Engineer: The target is a DUF1436 domain-containing protein from Bacillota.

Target sequence: MDKEFYTISVYVDKDENLIGIPCGESDKYQIADIDTVFLLNAPYTDKVLENYIEKVINACYTKKHNDNVETSTIERYTKKKGFVNATRDYTMISIVKTKTNYSLMPTFNDYEKGPLAIDDDEHILPLNYQEGEMSEVIRGFIEIYLKANMFYKEKAELEAEKNNKN

Starting minibinder: EKIEIPGFKVEVTPLPGNRIRVDIKPKTPVSPIRVFVFDDSTPKGDRLGHKVLRVGGDTDKTVEAIFKVPPEVTKVKIRILVL

Predicted starting complex, target first:
Amino acid sequence: MDKEFYTISVYVDKDENLIGIPCGESDKYQIADIDTVFLLNAPYTDKVLENYIEKVINACYTKKHNDNVETSTIERYTKKKGFVNATRDYTMISIVKTKTNYSLMPTFNDYEKGPLAIDDDEHILPLNYQEGEMSEVIRGFIEIYLKANMFYKEKAELEAEKNNKN
Amino acid sequence: EKIEIPGFKVEVTPLPGNRIRVDIKPKTPVSPIRVFVFDDSTPKGDRLGHKVLRVGGDTDKTVEAIFKVPPEVTKVKIRILVL
């Protein structure tokens, strides 16, 4: 492979549907999300999920970022104003492919700050991982962090409503 | 140490306890960014850390992130992705 790394953002909704966004070159910023979105709806098998992830990774650097937009790809796709608002209904999984491995990292979605990386739960897989291994990591992140994100989102919304009535 | 990244002014400062501070100032207002630190000591190029940083609304303020860097790592590489 001819790039240092290939990174994608995978946004998972409450029904476990996936929105995958690849990166690409930008004249203004060097690296940015491209305006291509890949969808995968639940349910999916291990093989379908892993093929989907590889498909999104393989789309990295196939287009340039549009430097004329000032909004993120997820904002434009969801049609919501603001990155934090656009990502509240999702948990994000960061996947990076390098020349030597895959690195998968979950995020916790803070109601006011958006996705925050959870460095301690990074999982490393070899480039030749066996069928089902990447799916197991991703499904594990979904089981833990999607449910947690949805629970804390609901609590934060209730607190925000309470403070607005003062 | 100052690092040239298109669209950003970046400075890396060593901290005690096998850490670094990465200070990032966008040259123009920008969407939130992902900041990656990679091991540049070996051809493996392992990811050492990743942060999502919000750049404040209408100001070009410096944002910072702190990363742990294992002691065997002698050189790091910073990359920024605009969301």
């Amino acid at each position: 492979m001819d790039k240092e790394f290939y990174t994608i953002s995978v946004y998972v909704d409450k029904d476990e549907n996936l929105i995958g966004i690849p990166c690409g070159e930008s004249d203004k910023y060097q690296i940015a999300d491209i305006d291509t979105v890949f969808l995968l709806n639940a349910p999916y098998t291990d093989k379908v999920l892993e093929n989907y992830i590889e498909k999104v990774i393989n789309a990295c650097y196939t287009k340039k970022h549009n430097d004329n937009v000032e909004t993120s790809t997820i904002e434009r796709y969801t049609k919501k104003k603001g990155f934090v608002n656009a990502t509240r209904d999702y948990t994000m999984i960061s996947i990076v492919k390098t020349k030597t491995n895959y690195s998968l990292m979950p995020t916790f979605n803070d109601y006011e700050k958006g996705p925050l990386a959870i460095d301690d739960d990074e999982h490393i897989l070899p480039l030749n991982y066996q069928e089902g291994e990447m799916s197991e990591v991703i499904r594990g992140f979904i089981e833990i962090y999607l449910k947690a994100n949805m629970f804390y989102k609901e609590k934060a919304e209730l607190e925000a409503e309470k403070n607005n009535k003062n | 140490e100052k690092i040239e990244i298109p669209g950003f002014k970046v400075e890396v400062t060593p901290l005690p306890g096998n850490r670094i501070r990465v200070d990032i100032k966008p040259k123009t207002p920008v969407s939130p960014i992902r900041v990656f630190v990679f091991d540049d000591s070996t051809p493996k190029g392992d990811r050492l850390g990743h942060k999502v940083l919000r750049v404040g609304g209408d100001t070009d303020k410096t944002v910072e992130a702190i990363f742990k860097v294992p002691p065997e790592v002698t050189k790091v590489k910073i990359r920024i992705l605009v969301l």

Analyst: All the structures and binding outcomes here are computer predictions, not measurements.

Engineer: In the first trial, does swapping the binder's Thr28 to Tyr make it bind more tightly or more loosely than the starting design?

Analyst: Neither; it is predicted to bind about as well. This loop threonine only grazes the target's Lys28 and Tyr29. Tyrosine rests against that lysine, and the binder's Gly7 gains a backbone hydrogen bond to it, but the starting design remains the incumbent.

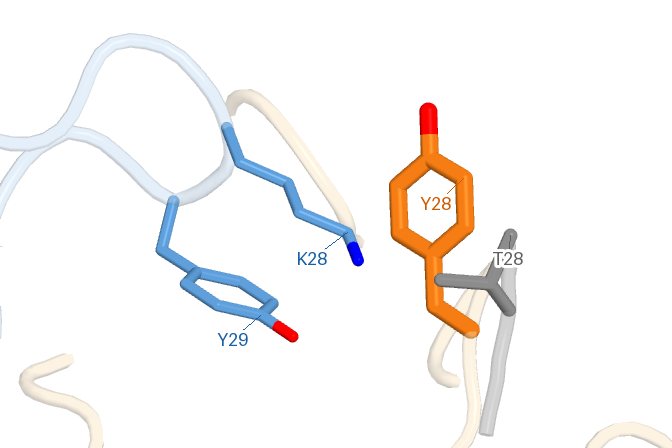
Binder Thr28 to Tyr, with the old side chain gray, the new one orange, and the target's Lys28 and Tyr29 blue. The close-ups each come from a single predicted structure, whose polar contacts are dashed; some don't hold up in repeat predictions, and the text doesn't count them.

Engineer: Would you expect Phe38 to Tyr to loosen the binder's hold?

Analyst: Yes, the predicted hold loosens. Phe38, on strand 4, lies against the target's Phe5. The added hydroxyl may suit that nonpolar contact poorly, but the variant cannot be placed reliably, so this is an inference. Phe38 stays.

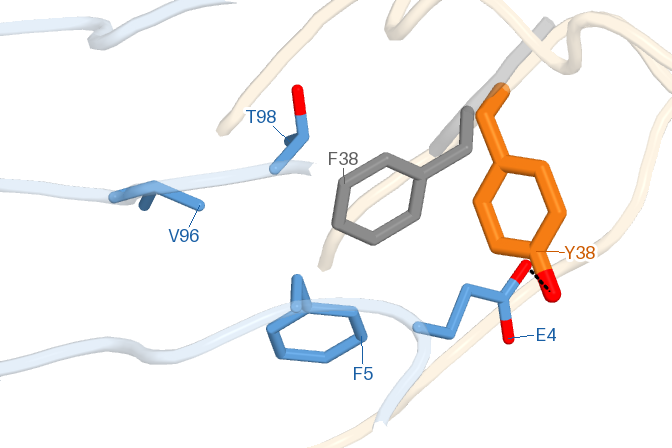
Binder Phe38 to Tyr, with the target's Glu4, Phe5, Val96 and Thr98.

Engineer: Does the Pro32 to His variant bind more tightly than the incumbent?

Analyst: Yes, far more tightly in the predictions, and it becomes the incumbent. Proline, on strand 4, touches the target's Phe83. Histidine keeps that contact, reaches the target's Pro115 and hydrogen-bonds to its Lys113 backbone, which proline's side chain cannot do. That bond plausibly helps, though the binder's Thr28 also gains contacts with target Lys28 and Tyr29, and binder Ser31 with target Phe83.

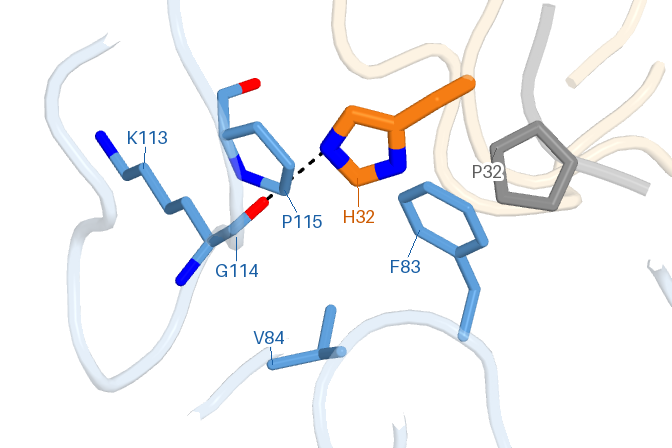
Binder Pro32 to His, with the target's Phe83, Lys113 and Pro115.

Engineer: What is the verdict on the binder's His50 to Phe?

Analyst: Detrimental to predicted binding. His50, on strand 5, hydrogen-bonds to the target's Ser94 and sits against its Val96 and Met105. Phenylalanine touches target Met92, Ser94, Met105 and Ala117 but cannot make that bond, and the binder's Arg34 loses contacts with target Thr7 and Ile8. The site seems to prefer a ring with polar atoms, and His50 stays.

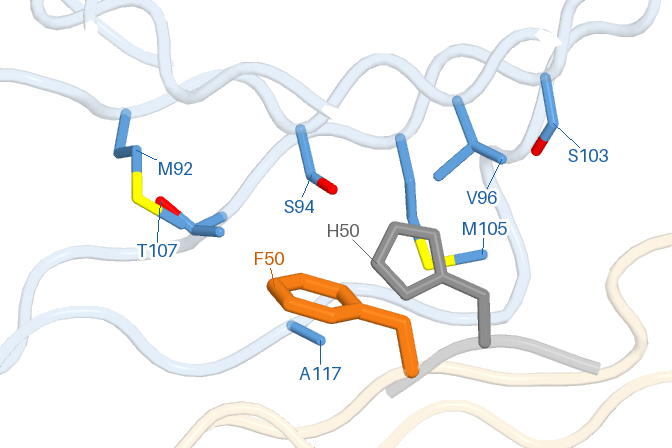
Binder His50 to Phe, with the target's Met92, Ser94, Met105 and Ala117.

Engineer: Can a variant with both His50 to Lys and Arg54 to Val out-bind the incumbent?

Analyst: No, it is predicted to fall far short, and both swaps are dropped. They replace the histidine bonded to the target's Ser94 and a strand 5 arginine lying along the target's Lys113. No dependable bound structure emerges, and the loss cannot be assigned to either swap alone.

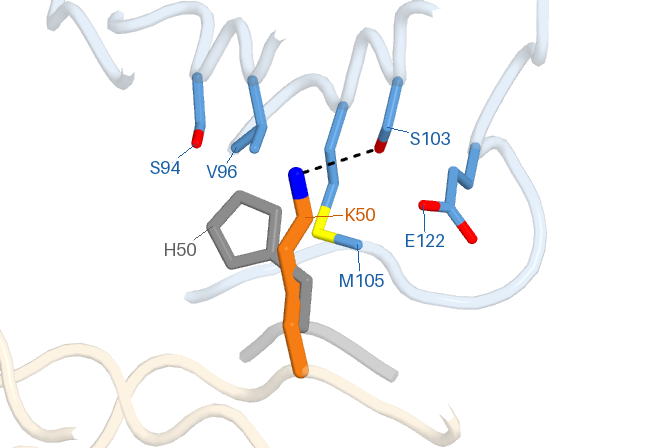
Binder His50 to Lys, with the target's Ser94, Val96, Ser103 and Met105.

Engineer: True or false: relative to the incumbent, Ile80 to Met in the binder would favor binding.

Analyst: False; predicted binding is about the same, so Ile80 stays. On strand 7, it only skims the target's Gln30 and Ile31. Methionine makes backbone hydrogen bonds with them, but the binder's Phe8 and Thr28 lose contacts with the target's Lys28 and Tyr29 loop, perhaps cancelling the gain.

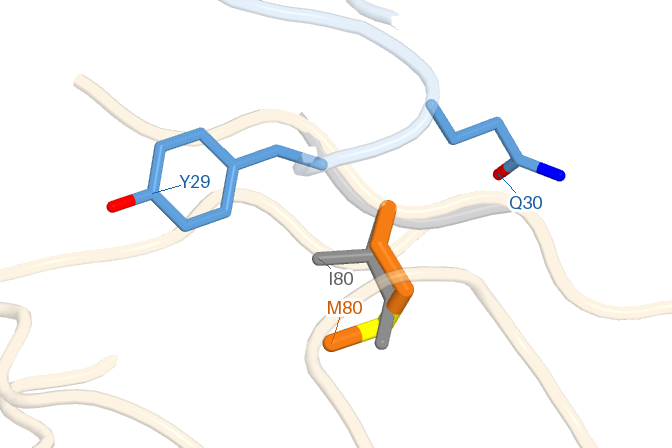
Binder Ile80 to Met, with the target's Tyr29 and Gln30.

Engineer: Does Phe36 to Arg make the binder hold more tightly or more loosely?

Analyst: Far more loosely, by prediction, so Phe36 stays. From strand 4, its ring covers the target's Phe5, Thr7 and Val96. The arginine variant has no trustworthy modelled placement, but putting a charge on this largely nonpolar patch is probably costly.

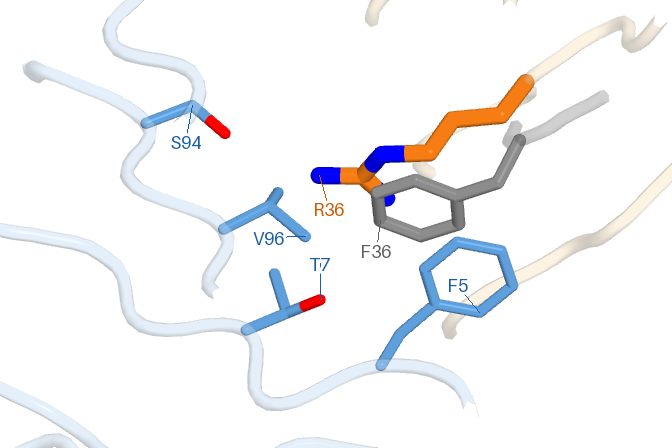
Binder Phe36 to Arg, with the target's Phe5, Thr7, Ser94 and Val96.

Engineer: Would you expect Pro6 to Lys to loosen the binder's grip?

Analyst: No, the modelled grip is essentially unchanged. The loop proline leans on the target's Tyr29 and Gln30. Lysine keeps the tyrosine contact and trades the glutamine for a hydrogen bond to the target's Ser26 backbone, apparently an even exchange. Pro6 stays.

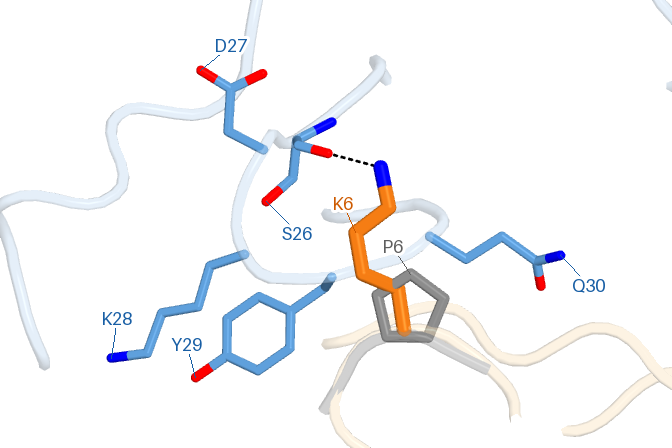
Binder Pro6 to Lys, with the target's Ser26, Tyr29 and Gln30.

Engineer: Does a binder with Thr28 to Tyr and Arg47 to Leu together bind more tightly than the incumbent?

Analyst: Yes, it is predicted to bind more tightly, and both loop swaps are carried forward. Tyrosine lies against the target's Lys28 and Tyr29, giving up threonine's hydrogen bond to the latter. Leucine exchanges arginine's hydrogen bond to target Ser103 and salt bridge with target Glu122 for nonpolar contact with target Val96 and Thr98. The binder's Leu81 also leaves target Cys23. The tyrosine's earlier tie hints that leucine matters, but that trial predates binder His32, so the credit belongs to the pair.

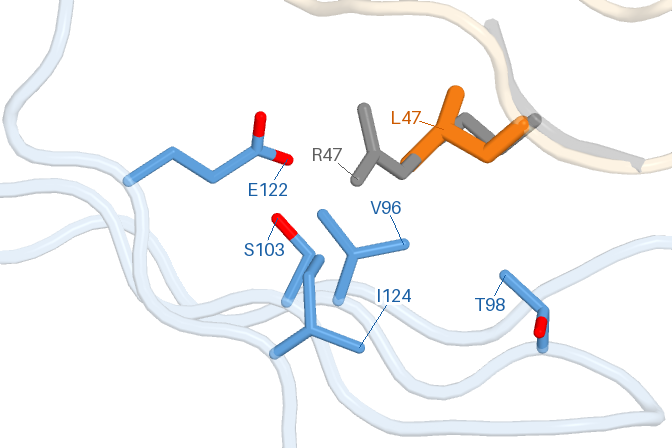
Binder Arg47 to Leu, with the target's Val96, Thr98, Ser103 and Glu122.

Engineer: And the verdict on the binder's Ile5 to Val?

Analyst: Neutral for predicted binding. Isoleucine, on strand 1, rests on the target's Gln30, which the shorter valine hardly reaches. That contact seems to contribute little, and the incumbent stands.

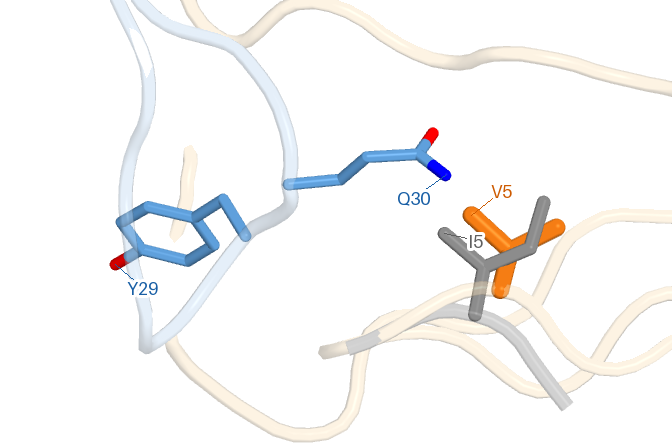
Binder Ile5 to Val, with the target's Tyr29 and Gln30.

Engineer: Can the His32 to Glu variant out-bind the incumbent?

Analyst: No, its computed binding falls short, so His32 stays. Glutamate still touches the target's Phe83 and Pro115 but loses the hydrogen bond to its Lys113 backbone. A carboxylate cannot donate a hydrogen bond, which may be the reason. Elsewhere, the binder's Leu81 and Val82 gain contacts, while its Arg34, Val52 and Leu83 lose some.

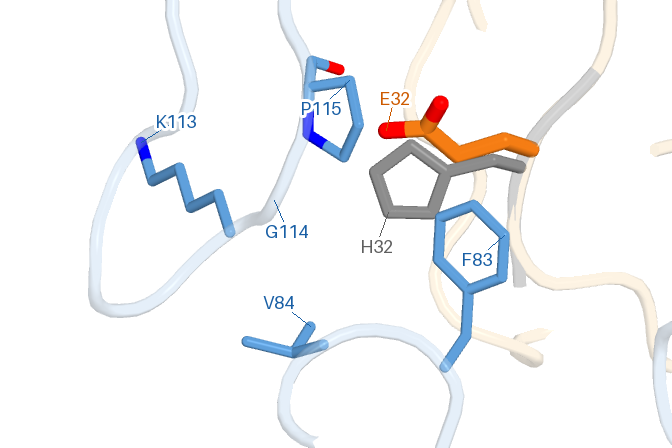
Binder His32 to Glu, with the target's Phe83, Lys113 and Pro115.

Engineer: True or false: the binder's Leu81 to Val would favor binding.

Analyst: True, according to the predictions, and this variant becomes the incumbent. Leucine, on strand 7, contacts the target's Ile31 and Ala32, and valine adds the target's Phe5 and Thr7. The binder's Arg34 trades hydrogen bonds to target Ser9 and Ser94 for a salt bridge with target Asp33. A smaller side chain may let the strand settle more comfortably.

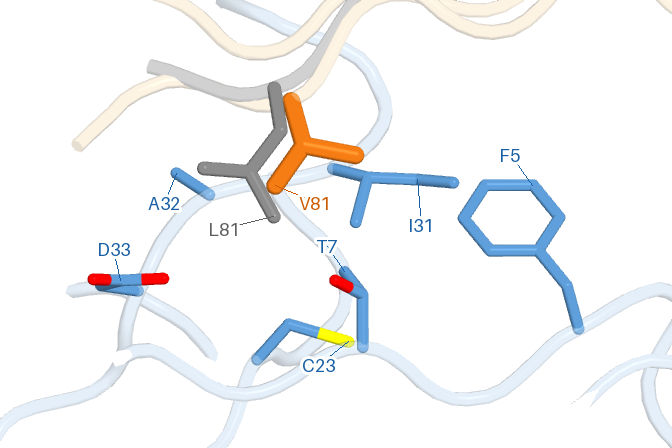
Binder Leu81 to Val, with the target's Phe5, Thr7, Ile31 and Ala32.

Engineer: With Ile80 to Tyr, does the binder hold more tightly or more loosely?

Analyst: More loosely, as modelled, so Ile80 stays. Both side chains merely brush the target's Tyr29 and Ile31. The binder's Phe8 loses contact with target Tyr29, while binder Arg79 gains contact with target Glu4. These changes do not clearly explain the loss.

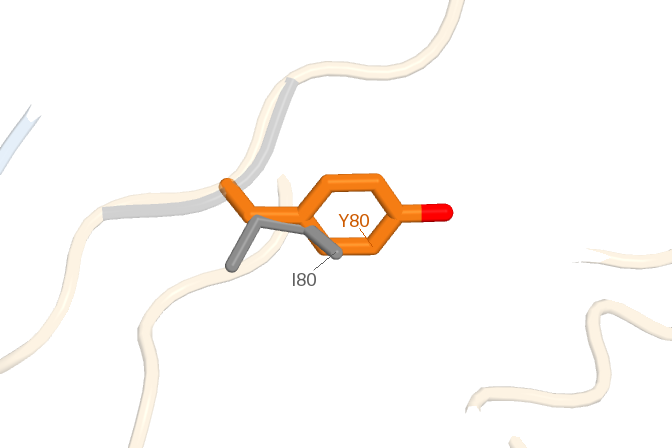
Binder Ile80 to Tyr, with no target residue near enough to be drawn.

Engineer: Would you expect Val81 to Ala to loosen the binder's hold?

Analyst: No, the predicted hold is about the same, and Val81 stays. Of valine's partners, alanine keeps only the target's Ile31, while the binder's Asp46 and His50 gain contacts with target Thr100 and Val96, respectively. The tie suggests that valine's advantage over leucine comes more from reduced bulk than from added contacts.

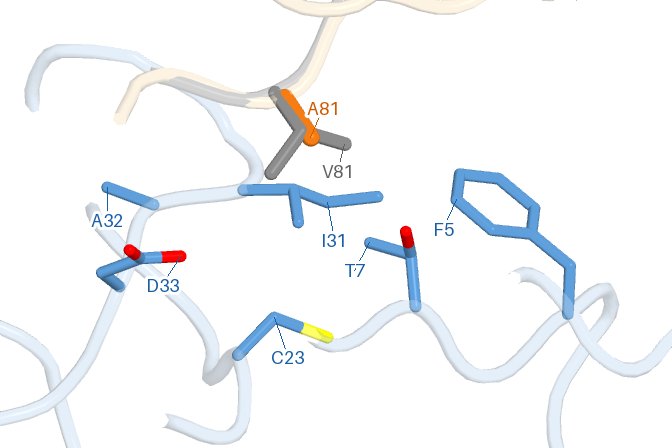
Binder Val81 to Ala, with the target's Phe5, Thr7, Ile31 and Ala32.

Engineer: Does a variant with Arg54 to Tyr and Arg79 to Phe bind more tightly than the incumbent?

Analyst: No, about as tightly by prediction, and neither swap is kept. Tyrosine lies along the target's Lys113 as arginine does. On strand 7, phenylalanine gives up a salt bridge with the target's Glu4 but touches both that residue and target Phe5. The binder's Arg34 also regains its bond to target Ser94. In this combination, the positive charges appear dispensable.

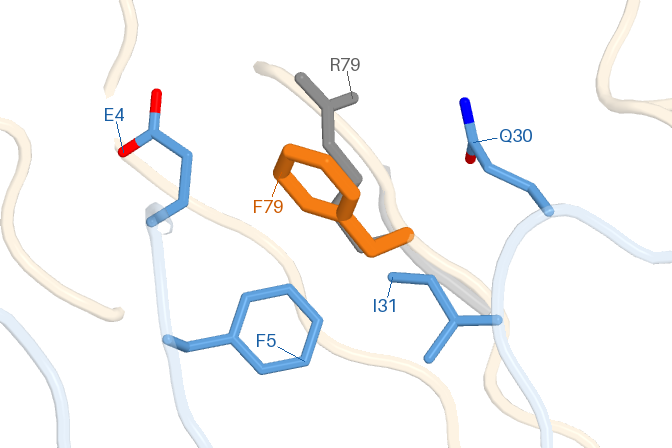
Binder Arg79 to Phe, with the target's Glu4, Phe5, Gln30 and Ile31.

Engineer: What is the verdict on the binder's Phe8 to Tyr?

Analyst: Neutral for computed binding, so Phe8 stays. Either ring, on strand 2, sits against the target's Tyr29, and tyrosine adds a hydrogen bond to that residue's backbone. Nearby binder loops gain some contacts and lose others, with no evident net benefit.

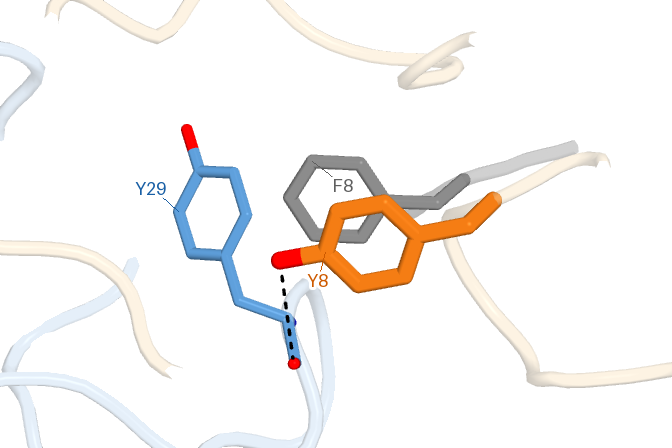
Binder Phe8 to Tyr, with the target's Tyr29.

Engineer: Can the Arg34 to Ser variant out-bind the incumbent?

Analyst: No, it is predicted to tie, and Arg34 stays. From strand 4, arginine hydrogen-bonds to the target's Thr7 and Ile8 backbone and forms a salt bridge with its Asp33. Serine loses all of that and scarcely reaches target Ser94. The contacts do not explain why this costs so little.

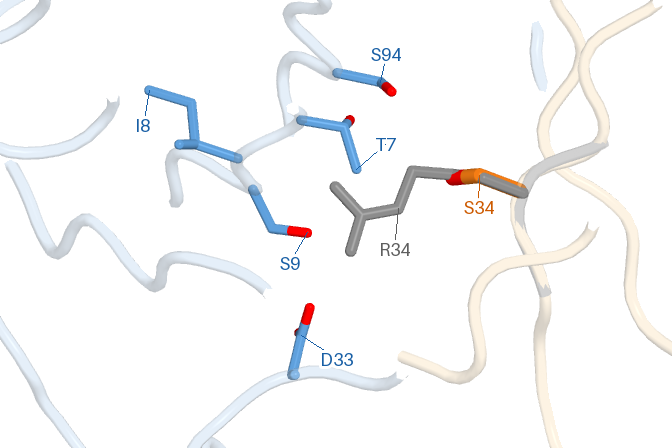
Binder Arg34 to Ser, with the target's Thr7, Ile8, Asp33 and Ser94.

Engineer: True or false: the binder's His32 to Asn would favor binding.

Analyst: False; predicted binding is essentially unaffected, and His32 stays. Asparagine no longer rests against the target's Pro115, but it keeps the contact with target Phe83 and the hydrogen bonds to the backbone of target Lys113 and Pro115. Its amide can donate hydrogen bonds as histidine can, which may be what proline and glutamate lack here.

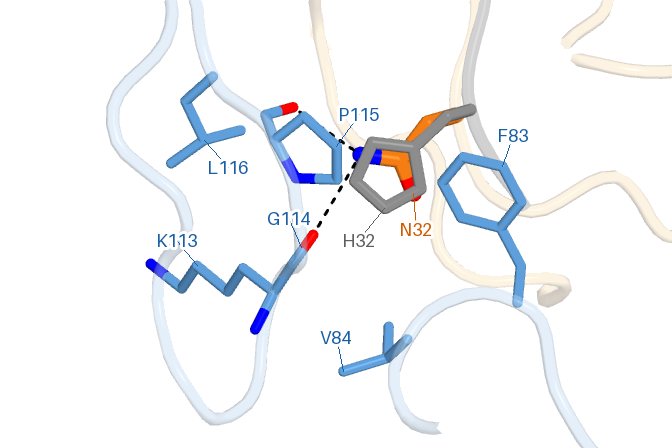
Binder His32 to Asn, with the target's Phe83, Lys113 and Pro115.

Engineer: Which design is best overall?

Analyst: The incumbent, carrying Thr28 to Tyr, Pro32 to His, Arg47 to Leu and Leu81 to Val. It is predicted to bind far better than the starting design, and its interface is modelled with confidence.

Final sequence: EKIEIPGFKVEVTPLPGNRIRVDIKPKYPVSHIRVFVFDDSTPKGDLLGHKVLRVGGDTDKTVEAIFKVPPEVTKVKIRIVVL

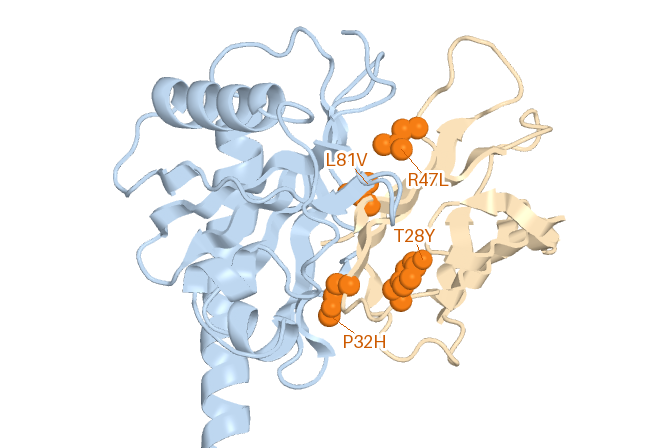
The whole final complex, with the target pale blue, the binder pale orange, and side chains that differ from the start as orange spheres.

Engineer: What does this target want from a binder?

Analyst: The predictions favor an interface carried by the binder's strands 4, 5 and 7. At binder position 32, they favor a hydrogen-bond donor, histidine or asparagine, that sits against the target's Phe83 and reaches its Lys113 backbone. They favor phenylalanine at binder positions 36 and 38, over the patch around target Phe5, and histidine at 50, bonded to target Ser94. Binder position 81 does best with a small nonpolar side chain, valine or alanine, and the binder's Tyr28 and Leu47 are favored as a pair.

Binder positions 5, 6, 8 and 34 tolerate the swaps tried, as do 54 and 79 when made aromatic together, so a modelled hydrogen bond or salt bridge is not always needed. The predictions argue against proline or glutamate at binder position 32, arginine at 36, tyrosine at 38 or 80, phenylalanine at 50, the bulkier leucine at 81, and lysine at 50 combined with valine at 54.